The target was a fasciclin domain-containing protein from Acidobacteriota.

Target sequence: MSVAALLIMCGAQAFAQNGDMKGEMSMQSNTIVDVAMSDARFSMLVELLKEANLVDTLKGAGPFTVFAPTNDAFAKVPAATLARLKSDPEMLRSVLLYHVLGMQVPSSAARTMKAQTAQGSEVQVTVKKGMVMVDKAKVIQADVMASNGVIHAIDSVLMPKMESKMSKKTMK

Starting minibinder sequence: SGPSGMPDAEAEEIAEMFADPLADDLEEYGISKKDFRKGLRKVIRKMDNEDELSALWDKLRNDPEAMKEVAELGKQ

Modelled complex:
Amino acid sequence: MSVAALLIMCGAQAFAQNGDMKGEMSMQSNTIVDVAMSDARFSMLVELLKEANLVDTLKGAGPFTVFAPTNDAFAKVPAATLARLKSDPEMLRSVLLYHVLGMQVPSSAARTMKAQTAQGSEVQVTVKKGMVMVDKAKVIQADVMASNGVIHAIDSVLMPKMESKMSKKTMK
Amino acid sequence: SGPSGMPDAEAEEIAEMFADPLADDLEEYGISKKDFRKGLRKVIRKMDNEDELSALWDKLRNDPEAMKEVAELGKQ
Repeated sequence: MSVAALLIMCGAQAFAQNGDMKGEMSMQSNTIVDVAMSDARFSMLVELLKEANLVDTLKGAGPFTVFAPTNDAFAKVPAATLARLKSDPEMLRSVLLYHVLGMQVPSSAARTMKAQTAQGSEVQVTVKKGMVMVDKAKVIQADVMASNGVIHAIDSVLMPKMESKMSKKTMK
Repeated sequence: SGPSGMPDAEAEEIAEMFADPLADDLEEYGISKKDFRKGLRKVIRKMDNEDELSALWDKLRNDPEAMKEVAELGKQ
């Protein structure tokens, strides 16, 4: 915000109302997407959100909880799997929405539970002896607050069960 | 128990919580979830802090052979 803040001053007339604007979403520089974009650890997540057309969704009113894989977390994904995600927009959206809850769950409210994701299926949250997990991923930094929710950084990518596996639950 | 362990009921609860997220992996690798949970309980009973549990979790989620070793403990 140093010299760049001066360059933003034309738009910053709206910033004179920071923190007191009804639409925390208007000129909010602190939505989940804005926070993720400002942190280099989440550059891969941000690019995938753009590819999936989910940026506007996550700039919405919320409340949201986002389990945000770091770039190191994405590095653990097999290259073939990542390539498939990038080539299949519906699969990419499904995987990304599996990282999103339609409610705000700060670490103080976290307990061992199943939580429904925006993808539609549930994630398993586990809290024991100070360790917090979401499915197989560990939360490595909790409570990164945004204007429309909370981000929890995780150390591996969450993968919903594939549709072919889910289909067998509807037979019989 | 004291500084080197935890109560059996707590160890069982944690073992279930570790086994549930790995259920698909266990099935893929042909590992009995029942044996795995029993073996986990034996390992976890000896643990008493986040660092130990976190290290165990890292090993299990990254290493199918570690899962198999734990399941073998559950058969004993």

All structures and binding changes came from computer modelling of the interface, and none was measured.

The first candidate carried I14W in binder helix 1, and predicted affinity rose. I14 had rested against target K128 alone, whereas tryptophan also reached target K129 and M131. The broad ring probably covered enough of these long side chains to offset two lost contacts, binder E50 with target M131 and binder L53 with target K129. This design became the current lead.

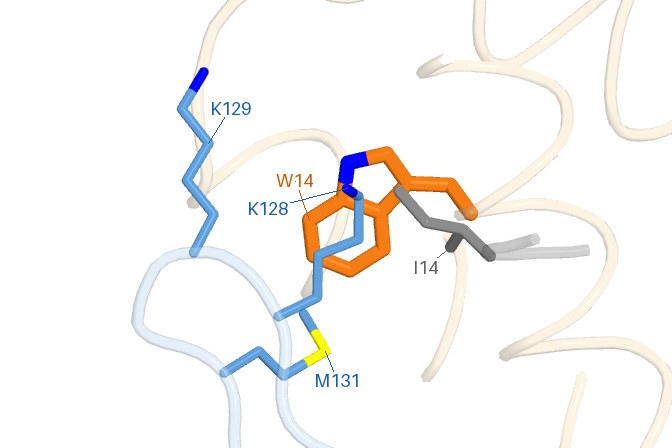
Binder substitution I14W, with the old side chain in gray, the new one in orange and target K128, K129 and M131 in blue. In every panel, a dashed line is a polar contact in that particular model; a bond that most other predictions lack is treated as absent in the text.

E10Q, L22R and E27Q, combined in helix 1, were strongly disfavored by the calculation. Binder E10 had formed a salt bridge with target K129 and binder L22 had lain against target K136, while binder E27 had no steady partner. The candidate could not be placed reliably, but losing a charge pair and setting arginine beside a lysine were both plausible costs.

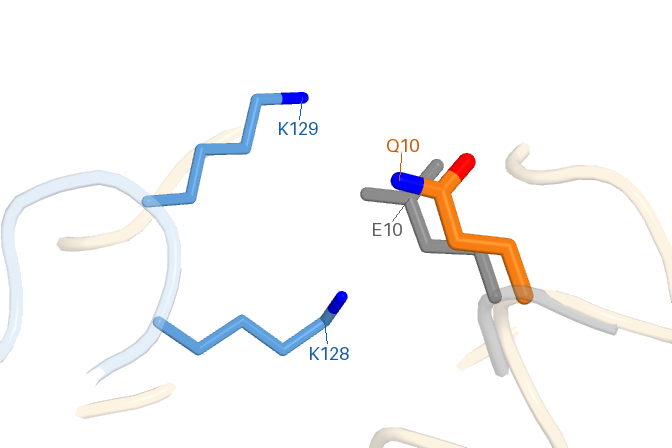
Binder E10Q, laid onto the earlier design's pose, with target K128 and K129.

With E13A and E28F, also in helix 1, predicted affinity fell sharply. The glutamates had paired with target K128 and K168, respectively, and neither replacement could form a salt bridge. That may explain the loss, although no dependable complex emerged and the two effects could not be separated.

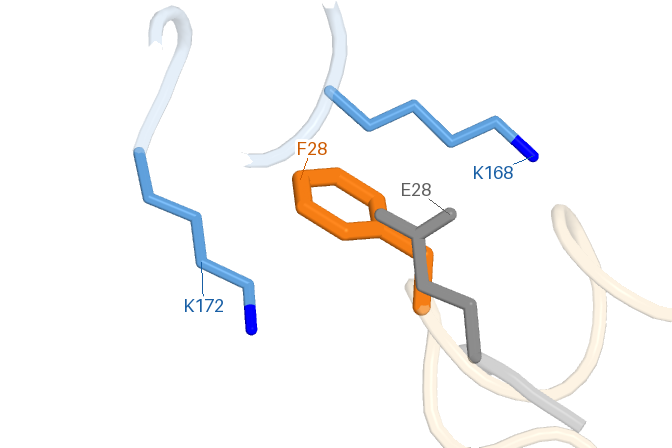
Binder E28F with target K168 and K172.

Pairing P21Q in helix 1 with W57I in helix 3 greatly decreased predicted affinity. Binder P21 had only grazed target D135 and K136, but binder W57 had pressed against target M133, K136 and K138 and hydrogen-bonded to the K136 backbone. Removal of the aromatic ring seemed the likelier cause, though it was not tested alone and the new arrangement was uncertain.

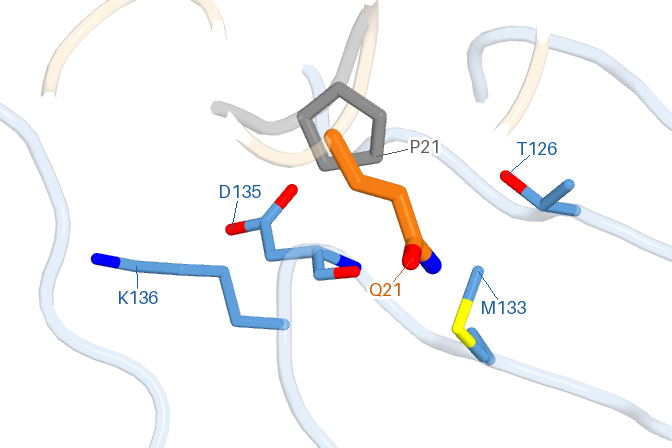
Binder P21Q, laid onto the earlier design's pose, with target T126, M133, D135 and K136.

E10R on its own was disfavored by the calculation. It put a positive charge where the binder's glutamate had paired with target K129. The model gave no trustworthy geometry, but attraction had presumably turned into repulsion.

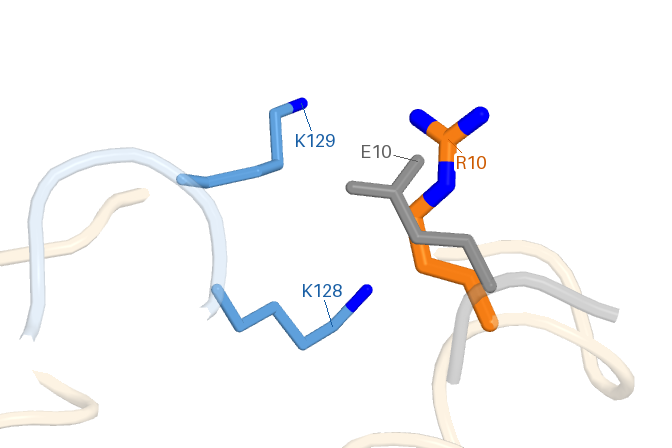
Binder E10R with target K128 and K129.

The next candidate combined M17E, F18Y and E28Q in helix 1, and predicted affinity fell steeply. In the current lead, M17 contacted target T126 and K128, F18 lay against target M131 and M133, and E28 paired with target K168. The substitutions brought polar groups into largely nonpolar contacts and neutralized an acid. Without a reliable complex, any of them could have been responsible.

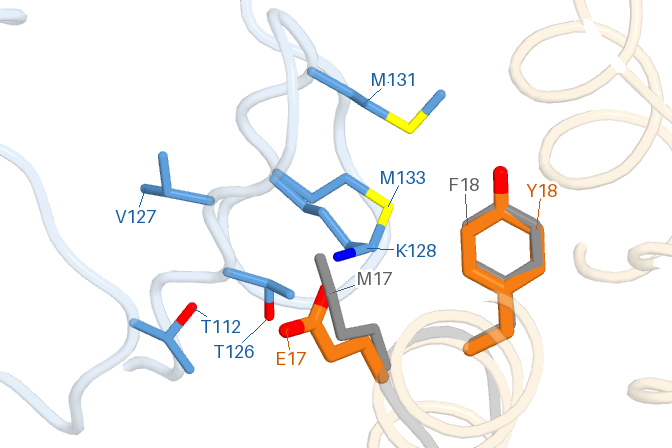
Binder M17E and F18Y, laid onto the earlier design's pose, with target T112, T126, V127, K128, M131 and M133.

W14L decreased predicted affinity. The binder's tryptophan had spanned target K128, K129 and M131, and the leucine's contacts could not be assigned. Both leucine and the original isoleucine fared worse than tryptophan, suggesting that this site rewarded a large, flat surface beyond simple hydrophobicity.

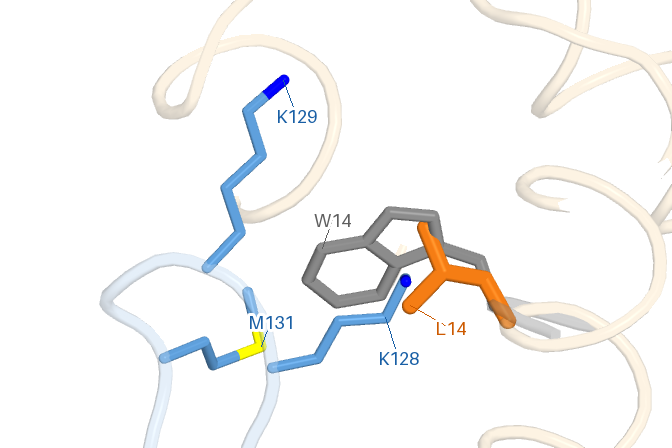
Binder W14L, laid onto the earlier design's pose, with target K128, K129 and M131.

N62D, in helix 3, was favored by the calculation and joined I14W in the current lead. Neither asparagine nor aspartate touched the target consistently, so direct contacts did not explain the gain. The added negative charge may have helped at longer range on this lysine-rich surface.

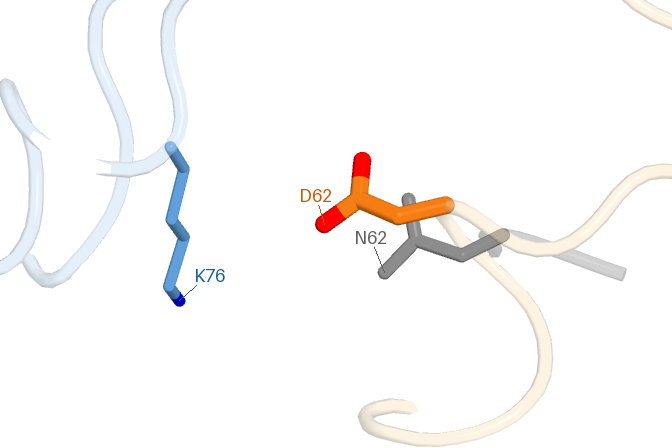
Binder N62D with target K76.

When W57F and L60V were introduced together in helix 3, predicted affinity rose sharply, and both were kept. Phenylalanine preserved the packing against target M133, K136 and K138 but, lacking tryptophan's ring NH, gave up the hydrogen bond to the K136 backbone. Binder position 60 had no steady target contact before or after.

Nearby, binder S54 gained a backbone hydrogen bond with target K138, and binder D62 formed a salt bridge with target K76. Binder R61 settled against target K136 and no longer sat close to the like charge of target K138. The smaller side chains may have let the helix seat better, though this candidate did not separate their roles.

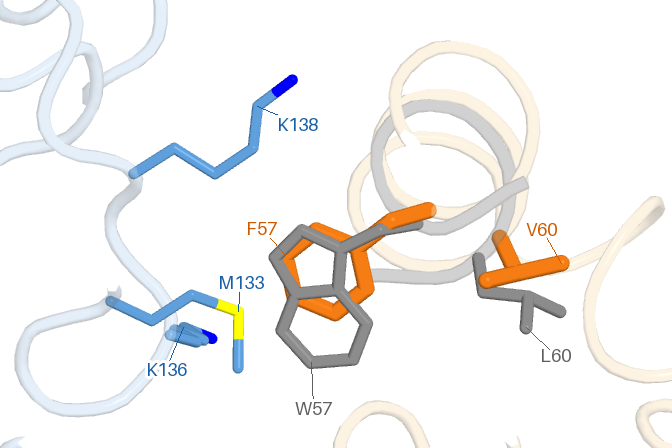
Binder W57F and L60V with target M133, K136 and K138.

R61L, in the same helix, produced a large decrease in predicted affinity. Despite lying near the positive target K76, the arginine had formed a salt bridge with target D155 and engaged target K136 through packing and a hydrogen bond to its backbone. The candidate's placement was uncertain, but a leucine side chain could supply neither polar interaction, which probably accounted for the loss.

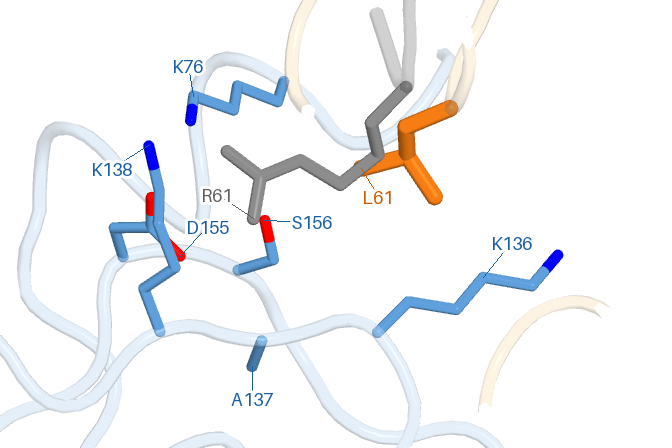
Binder R61L with target K76, K136, A137, K138, D155 and S156.

K38R, in helix 2, left predicted affinity essentially unchanged and was not adopted. It conserved the charge at a position where neither side chain steadily met the target.

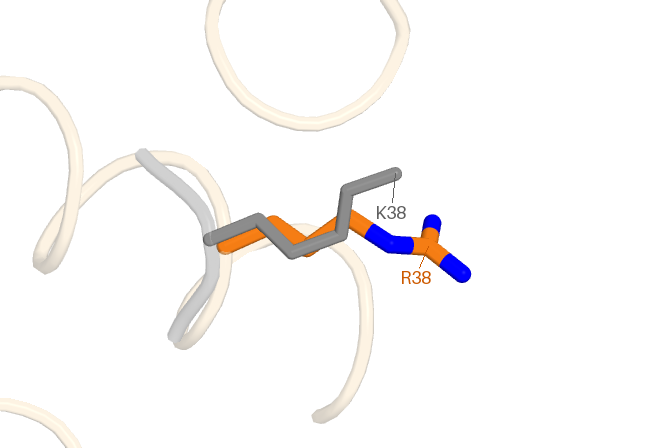
Binder K38R, with no target residue close enough to be drawn.

With P3S, in the binder's N-terminal loop, predicted affinity stayed about the same. Neither proline nor serine made a lasting target contact, and the current lead was retained.

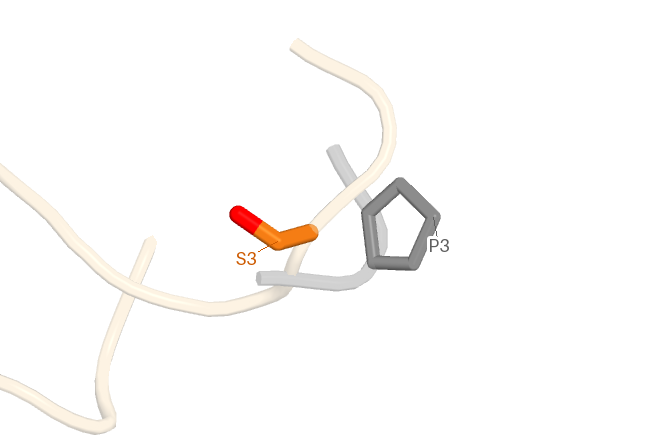
Binder P3S, with no target residue close enough to be drawn.

P21A, K38R and E50L, one in each helix, together increased predicted affinity, and all three entered the current lead. Binder E50 had hydrogen-bonded to the backbone of target G130, whereas leucine nestled against target G130 and M131, a plausible nonpolar match. Binder P21 had by now packed against target K136, while alanine only brushed target M133, D135 and K136, and binder D25 gained packing against that lysine. Since K38R alone had been neutral, the gain probably came from binder position 21, position 50 or both.

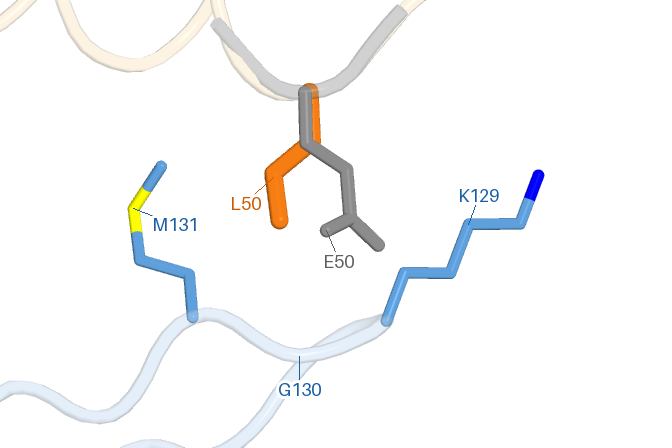
Binder E50L with target K129, G130 and M131.

A21W was strongly disfavored by the calculation. The binder's alanine had sat lightly beside target M133, D135 and K136, and with tryptophan the model found no convincing fit. There was probably too little room for a bulky ring here, in contrast to binder position 14.

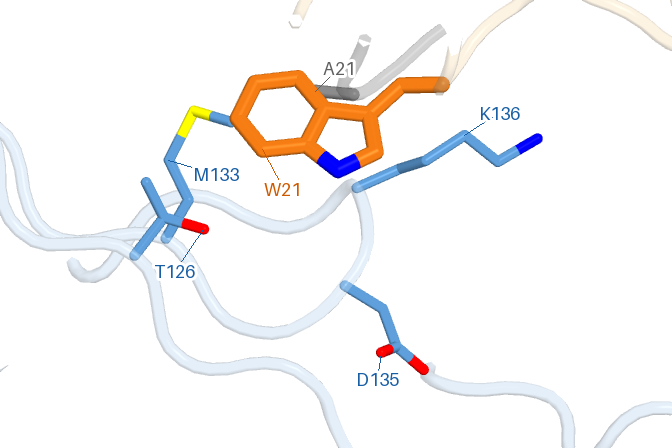
Binder A21W with target T126, M133, D135 and K136.

For a candidate bearing E10R, W14D and R61K, predicted affinity fell far below that of the current lead. No reliable structure was obtained, but each substitution was a possible contributor. E10R had already been disfavored alone, and W14D removed the ring covering target K128, K129 and M131. R61K kept the charge but lost the branched guanidinium group, which may have been needed to reach both target D155 and the target K136 backbone.

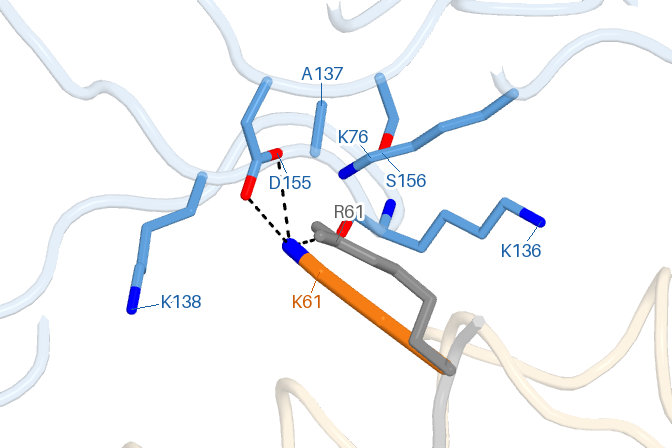
Binder R61K with target K76, K136, A137, K138, D155 and S156.

R61M greatly decreased predicted affinity. Methionine still lay against target K136, but the backbone hydrogen bond and the salt bridge to target D155 disappeared. Binder D62 also lost its pairing with target K76, and binder D25 its packing against target K136. New packing of binder E13 against target K128 and binder F18 against target M133 did not compensate. As with leucine, the result suggested that arginine's polar interactions mattered more than its bulk.

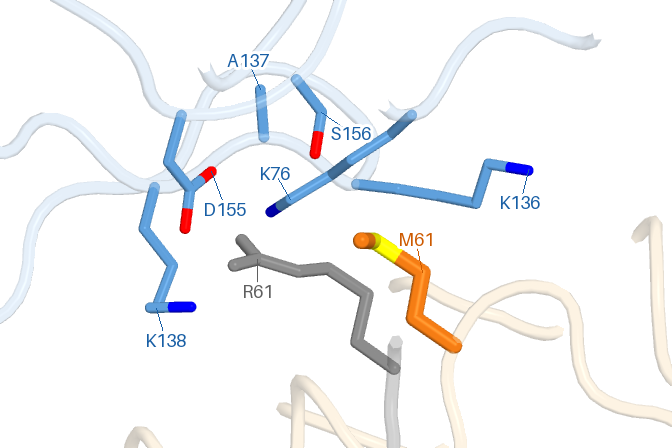
Binder R61M with target K76, K136, A137, K138, D155 and S156.

F57W, a return to the starting residue, was disfavored by the calculation. Tryptophan kept the contacts with target M133, K136 and K138 and regained the backbone hydrogen bond. However, binder R61 again approached the like charge of target K138, binder D62 switched its salt bridge from target K76 to K136, and binder W14 lost touch with target K129. Because binder V60 remained, this comparison isolated a preference for phenylalanine, perhaps because the smaller ring better accommodated its neighbors.

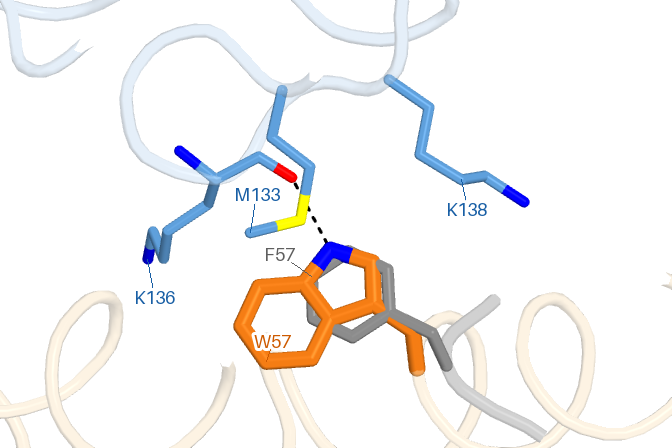
Binder F57W with target M133, K136 and K138.

The best design overall carried I14W, P21A, K38R, E50L, W57F, L60V and N62D. The calculation strongly favored it over the starting minibinder, and its interface was modelled with confidence.

Final minibinder sequence: SGPSGMPDAEAEEWAEMFADALADDLEEYGISKKDFRRGLRKVIRKMDNLDELSALFDKVRDDPEAMKEVAELGKQ

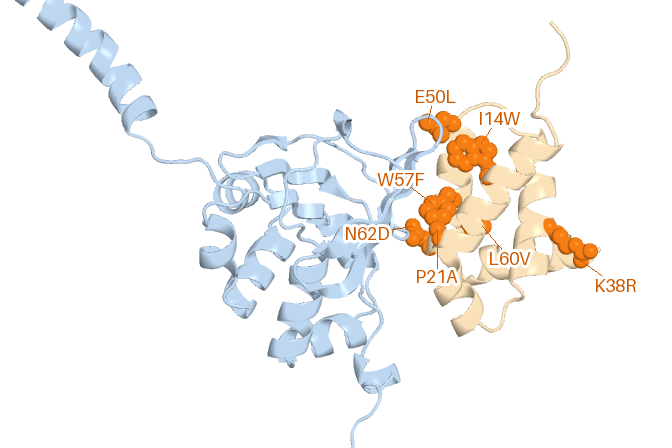
The whole final complex, with the target in pale blue, the binder in pale orange and side chains that differ from the start as orange spheres.

Taken together, the predictions favored a binder whose helices 1 and 3 covered target M131 and M133 with nonpolar side chains and met the surrounding lysines with acids. Single substitutions gave the clearest support to four binder residues: an acidic E10 facing target K129, a broad W14 over target K128, K129 and M131, a compact aromatic F57 against target M133, K136 and K138, and R61 linking target D155 to the K136 backbone. Aspartate was also preferred at binder position 62, where it ultimately paired with target K76.

Combined substitutions and modelled contacts gave less direct support to nonpolar side chains at binder positions 17, 18, 22 and 50. The same kind of evidence pointed to acids at binder positions 13, 24, 25 and 58, opposite target K128, K161, K136 and K138, respectively. The predictions argued against a positive charge at binder position 10, a smaller side chain at 14, a bulky one at 21 and nonpolar replacements for R61, while the substitutions tried at binder positions 3 and 38 made little difference.